Nanobody mutations against an Actinomycetota cold shock domain-containing protein

Target sequence: MAQTDFLTGRVTQFDRRIGLGEITDGEGRVWPFHCAMLTDGSRMIELGTAVQFRPQFHVIRDEAFEISSL

Starting nanobody, numbered sequentially along the chain: QVQLQESGGGLVQPGGSLRLSCAASGDTSSIYSVGWYRQAPGHQRELVAVKYKDGYTSYTESVKGRFTISRDNARKMVYLQMNSLKPEDTAVYYCNAVVFGSGGDRGGGIRYWGQGTQVTVSS

Predicted complex (target, then binder):
Amino acid sequence: MAQTDFLTGRVTQFDRRIGLGEITDGEGRVWPFHCAMLTDGSRMIELGTAVQFRPQFHVIRDEAFEISSL
Amino acid sequence: QVQLQESGGGLVQPGGSLRLSCAASGDTSSIYSVGWYRQAPGHQRELVAVKYKDGYTSYTESVKGRFTISRDNARKMVYLQMNSLKPEDTAVYYCNAVVFGSGGDRGGGIRYWGQGTQVTVSS
């Protein structure tokens, strides 16, 4: 996949036990992510946080990478 | 496309139980996850439970140990068993499903919603 521009959205699910979450963008599209993709290294993020992220194909679907709080 | 229809809501006393049902129709073979959200008056819609295609489940903290999400693929049904209900559980409950497209699932997932079913817990 060619390098993709950043998208924006908000964190709409996050399970701290397994480090998995979802970002929902302004069009209602859902982007799964792992907490390791948070650029601040914290591996934690609050629900409702506005973020920017890079969609990137991972295994069988696009997921959110390079996630930064806005 | 996927269509979802909830049922099983109603009025129940504190400590009671309800089982919500969600009938799925349309192209259900590509569902990544199914789940339940709820919305009380004056509040934003919040996650209650989700079940992923691989069987993993996640619950919001306030319902852990009391609610159980399950799925019957043969009948295309999703359930939420709600036990030990509290007044704080009063809300409209929405079934939802996330679907990724065929051909490598590009462009993010699409979330489909039901119309909601009212649950009221009151003495």

All structures and binding effects described here are computed, not measured.

1. Val50Thr+Arg106Leu is predicted to leave binding essentially unchanged, so the starting nanobody remains the template. In CDR2, Thr50 only grazes target Gln13, as valine does. In CDR3, Leu106 gives up the salt bridge to target Asp62 but hydrogen-bonds to it through the backbone and extends its packing to target Pro55 and Gln56. These changes may offset each other.

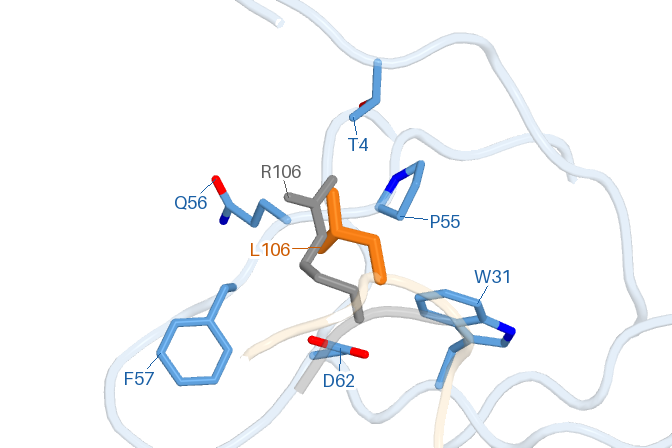
Arg106Leu near target Pro55, Gln56, Phe57 and Asp62, with the old binder overlaid on the new pose (old side chain gray, new orange, target blue). Throughout, dashed lines are the polar contacts of just the one model drawn; only those that persist from model to model count as bonds in the text.

2. Gly108Asp is disfavored by the calculation. This CDR3 glycine lies lightly against target Arg29, Val30, Trp31 and Asp62, and the mutant has no reliable pose. The loop may need glycine's small size or flexibility here.

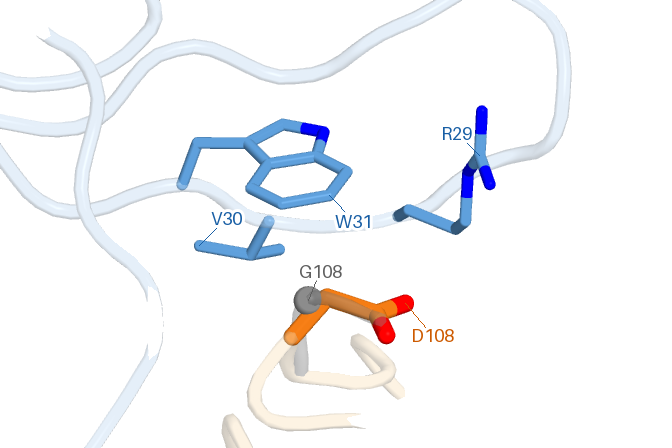
Gly108Asp with target Arg29, Val30 and Trp31.

3. Tyr32Arg+Gly108Asn is predicted to destabilize the complex, and its placement is uncertain. Tyr32 in CDR1 packs against target Pro32 and Arg61, so arginine could meet charge repulsion, though the loss of Gly108 might suffice.

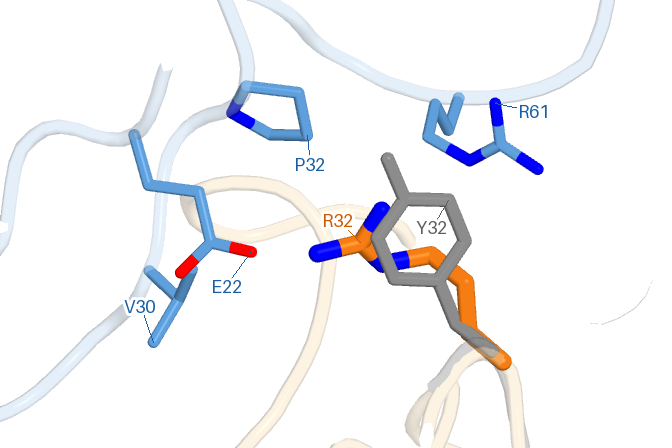
Tyr32Arg overlaid on the template pose, with target Pro32 and Arg61.

4. Ser58Leu+Gly108Ala+Ile110Leu is computed to be unfavorable, with no dependable binding mode. Leucine removes the CDR2 hydroxyl of Ser58, which hydrogen-bonds to target Asp15, while Ile110Leu reshapes a CDR3 side chain resting on target Arg29. Gly108 is again replaced, but the effects cannot be separated.

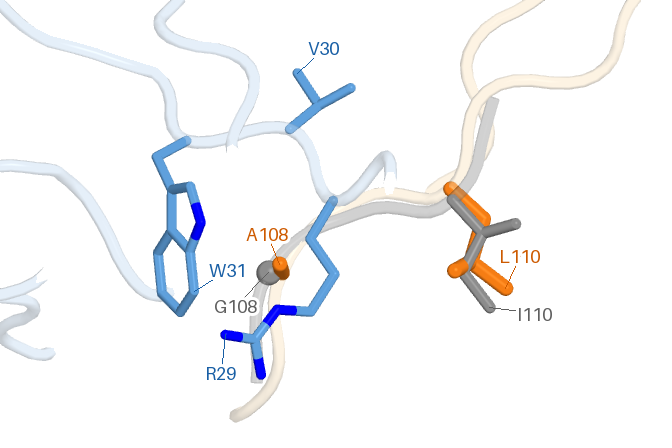
Gly108Ala and Ile110Leu with target Arg29, Val30 and Trp31.

5. Asp105Leu+Arg111Asn is predicted to weaken binding and leaves the pose unresolved. In the template's CDR3, Asp105 pairs backbone to backbone with target Asp62, while Arg111 forms a salt bridge with target Glu22 and lies against Val30. Asparagine lacks arginine's charge and reach, a plausible cost.

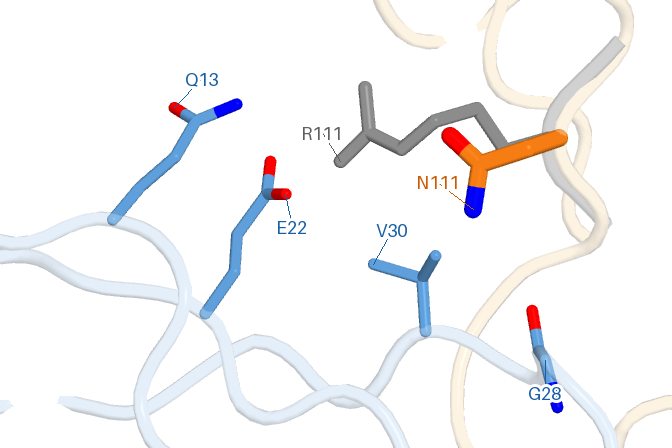
Arg111Asn overlaid on the template pose, with target Glu22 and Val30.

6. The calculation disfavors Gly107Asn+Arg111Ser, which it cannot place reliably. Gly107 in CDR3 makes backbone hydrogen bonds to target Arg29 and Asp62. A side chain could disturb that geometry, and Ser111 cannot supply the salt bridge to target Glu22.

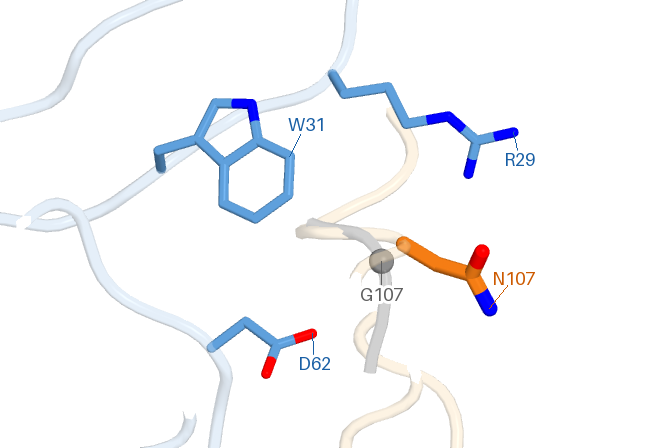
Gly107Asn with target Arg29, Trp31 and Asp62.

7. Gly104Phe is computed to be about neutral and is not retained. The CDR3 glycine only brushes target Phe57, Ile60 and Arg61, and the new ring finds no lasting partner. Binder Gly108 gains a backbone hydrogen bond to target Arg29, while binder Asp105 loses its bond to target Asp62.

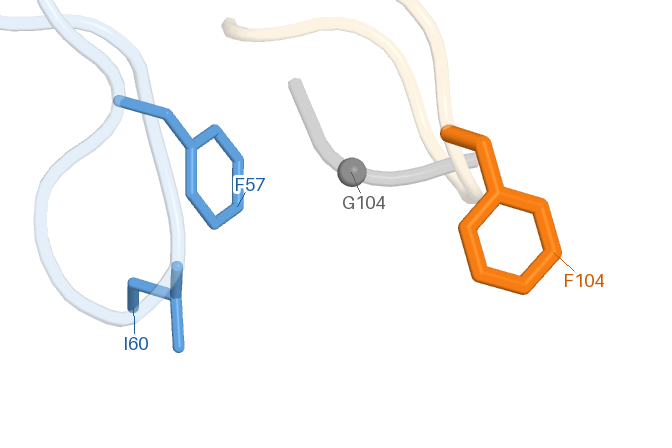
Gly104Phe with target Phe57 and Ile60.

8. Tyr32Gln+Val50Gln+Tyr56Ile is predicted to stabilize the complex and becomes the template. Longer and more polar than valine, Gln50 hydrogen-bonds to target Gln13 and Glu22. Ile56 in CDR2 trades tyrosine's contacts with target Asp15, Arg17 and Ile18 for hydrophobic packing on Leu20. Gln32 gives up the ring's packing and just reaches target Ile60, and binder Tyr52 loses its bond to target Gln13. The Gln50 bonds and Ile56 packing may outweigh the losses, but no mutation is isolated.

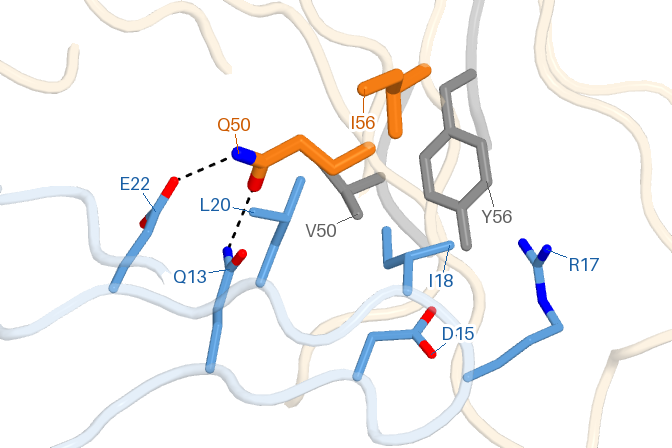
Tyr56Ile and Val50Gln with target Gln13, Asp15, Arg17, Ile18, Leu20 and Glu22.

9. Phe100Leu+Gly109Pro is strongly disfavored by the calculation, and no credible pose emerges. Both sit in CDR3, where Phe100 packs against target Pro32, Arg61 and Asp62, and Gly109 pairs with the backbone of target Val30. Leucine offers less surface, while proline restricts the backbone and has no amide hydrogen to donate. Either could be responsible.

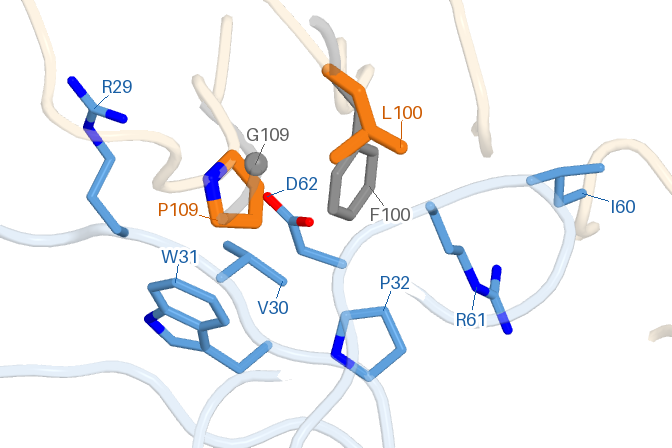
Gly109Pro and Phe100Leu overlaid on the template pose, with target Val30, Pro32, Arg61 and Asp62.

10. Ser33Asp is predicted to strengthen binding greatly and joins the template. The CDR1 serine makes only marginal contact with target Glu22, whereas aspartate forms a salt bridge with target Arg61. Its neighbor Gln32 now packs on target Ile60 and hydrogen-bonds to both that residue's backbone and Arg61. This network appears to outweigh the like charge of nearby target Glu22 and the loss of backbone bonds from binder Gly107 and Gly108 to target Arg29 and Asp62, respectively.

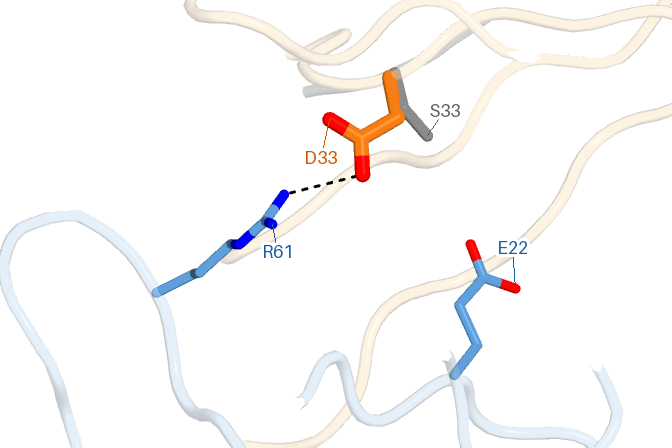
Ser33Asp with target Glu22 and Arg61.

11. Asp33Thr+Tyr52Asp+Gly107Leu is computed to be highly unfavorable. Thr33 loses the salt bridge to target Arg61, and Asp52 in CDR2 loses tyrosine's packing on target Leu20. The backbone bond at binder position 107 switches from target Asp62 to Arg29, and binder Gln32 and Gln50 also shed hydrogen bonds. Losing Asp33 probably contributes, given its effect alone.

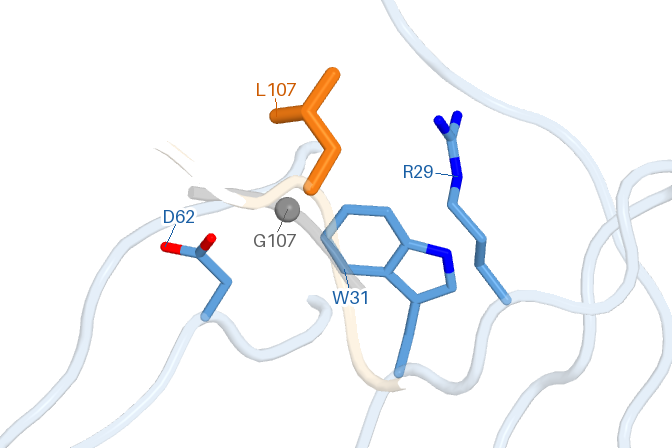
Gly107Leu with target Arg29, Trp31 and Asp62.

12. Gly107Lys+Arg111Trp is predicted to destabilize the complex severely, leaving its arrangement in doubt. Lysine adds bulk where the binder backbone bonds to target Asp62. Tryptophan might cover target Val30 but cannot replace arginine's charge pairing with Glu22.

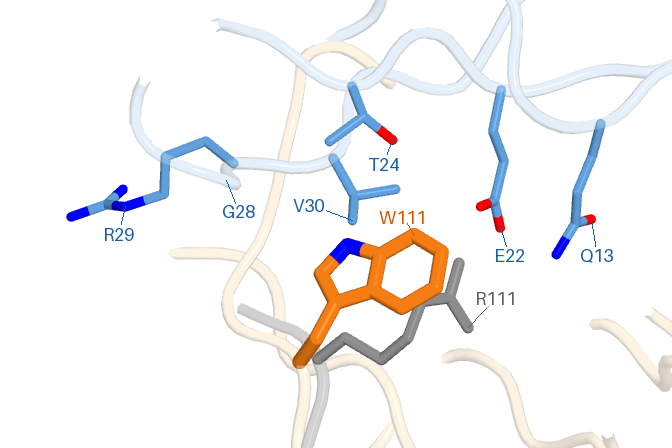
Arg111Trp overlaid on the template pose, with target Glu22 and Val30.

13. Tyr59Leu+Phe100Trp+Gly107Phe is predicted to weaken binding sharply. Position 59 in CDR2 stays on the fringe of target Asp15, and Trp100 keeps the packing on target Pro32 and Arg61. Phe107 rests on target Trp31 but loses the backbone bond to Asp62, while binder Gln32 loses its hold on target Ile60 and Arg61. The larger rings may shift the fit of the loops.

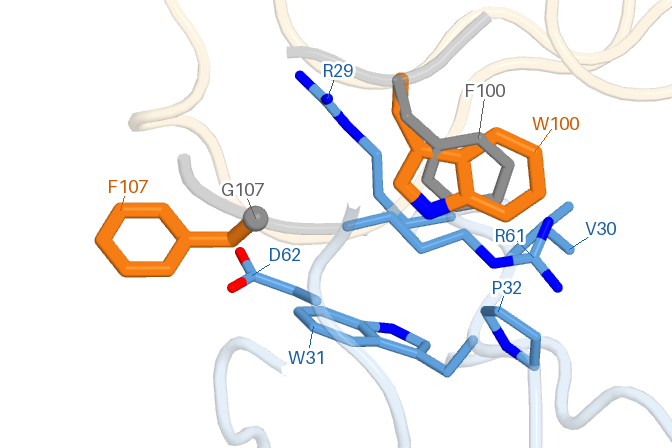
Phe100Trp and Gly107Phe with target Trp31, Pro32, Arg61 and Asp62.

14. Tyr52Arg+Asp54Ser is favored by the calculation and becomes the template. Arg52 packs on target Leu20 as tyrosine does, and neither residue at CDR2 position 54 holds a persistent contact. Binder Ile56 loses a contact with target Ile18. The contacts do not explain the gain, although a more positive CDR2 might suit the acidic target residues nearby.

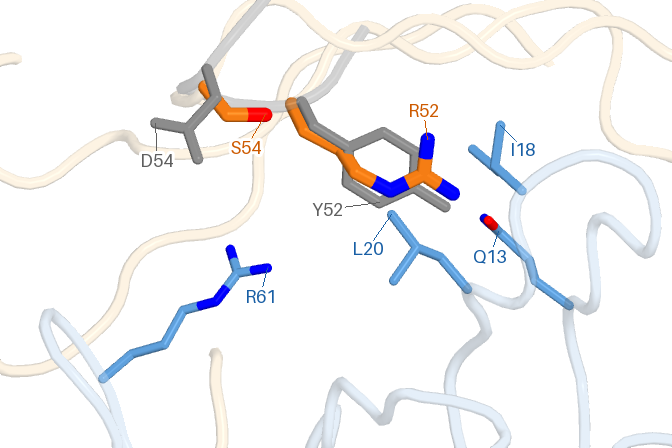
Tyr52Arg and Asp54Ser with target Gln13, Ile18, Leu20 and Arg61.

15. Ser58Asp is computed to be unfavorable. A hydrogen bond to target Asp15 gives way to a close approach of negative charges, the likely cause. Binder Gln50 also loses its bond to target Glu22, and binder Arg111 its packing on target Val30.

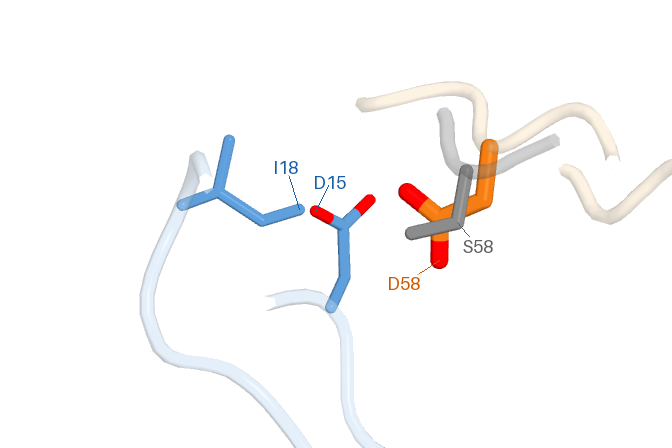
Ser58Asp with target Asp15 and Ile18.

16. The calculation heavily disfavors Phe100Leu+Gly109Asp+Arg111Ala and settles on no trustworthy pose. The mutant removes the ring on target Pro32 and Arg61, adds a charged side chain at the backbone pairing with Val30, and deletes the charge facing Glu22. Any of these could matter.

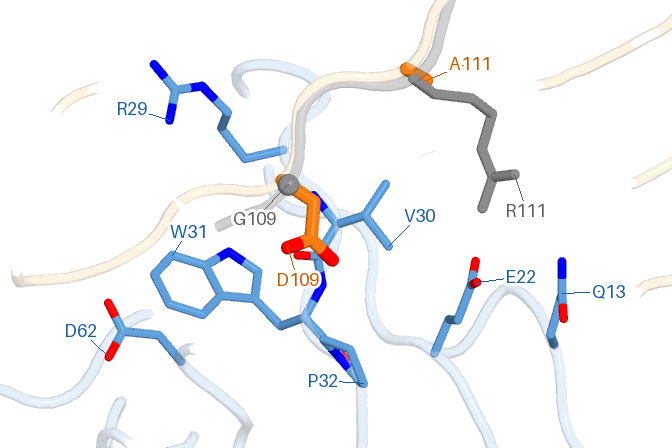
Gly109Asp and Arg111Ala overlaid on the template pose, with target Glu22 and Val30.

17. Lys53Arg+Gly109Tyr is predicted to weaken binding greatly, with no well-defined pose. Lys53 in CDR2 packs against target Ile60, and arginine preserves its charge and long chain. Tyrosine crowding the backbone pairing with target Val30 seems the likelier cause, though it is not tested alone.

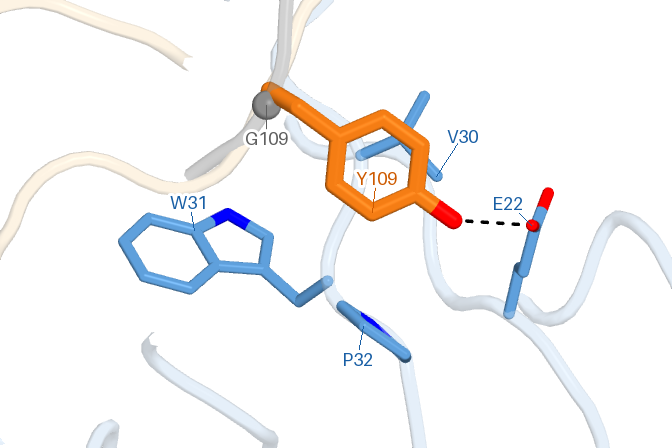
Gly109Tyr with target Glu22, Val30, Trp31 and Pro32.

The best design is mutant 14, which carries Tyr32Gln+Ser33Asp+Val50Gln+Tyr52Arg+Asp54Ser+Tyr56Ile. It is computed to be far more favorable than the starting nanobody, and its interface is modelled with confidence.

Final sequence: QVQLQESGGGLVQPGGSLRLSCAASGDTSSIQDVGWYRQAPGHQRELVAQKRKSGITSYTESVKGRFTISRDNARKMVYLQMNSLKPEDTAVYYCNAVVFGSGGDRGGGIRYWGQGTQVTVSS

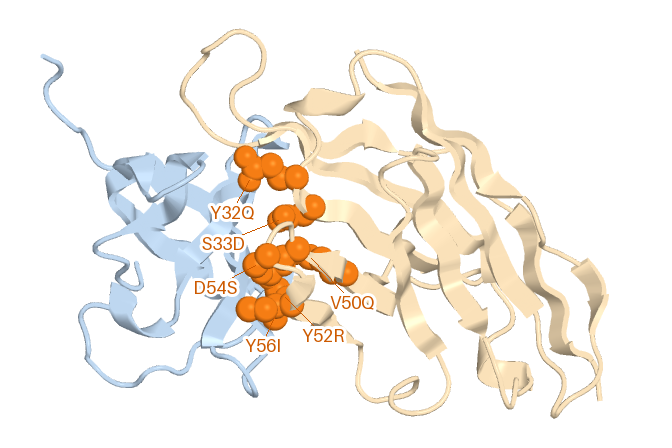
The final complex, with the target pale blue, the binder pale orange and side chains that differ from the start as orange spheres.

The predictions favor an acidic side chain at binder position 33 facing target Arg61, the clearest single gain, supported by Gln32 against target Ile60 and Arg61. In CDR2, they favor glutamine at 50 to bridge target Gln13 and Glu22, side chains at 52 and 56 that can pack on target Leu20, and a small hydroxyl at 58 for target Asp15. The choices at 32, 50, 52 and 56 are tested only in combination.

The favored CDR3 is the original. Phe100 covers target Pro32 and Arg61, Arg106 and Arg111 pair with target Asp62 and Glu22, and Gly107 to Gly109 make backbone bonds to target Asp62, Arg29 and Val30. Positions 104 and 106 appear tolerant. Every mutant replacing Phe100, Arg111 or one of glycines 107 to 109 is disfavored, although only Gly108 is changed alone. The predictions therefore argue against adding side chains to that glycine stretch, removing the charge that meets target Glu22, or placing an acid beside target Asp15.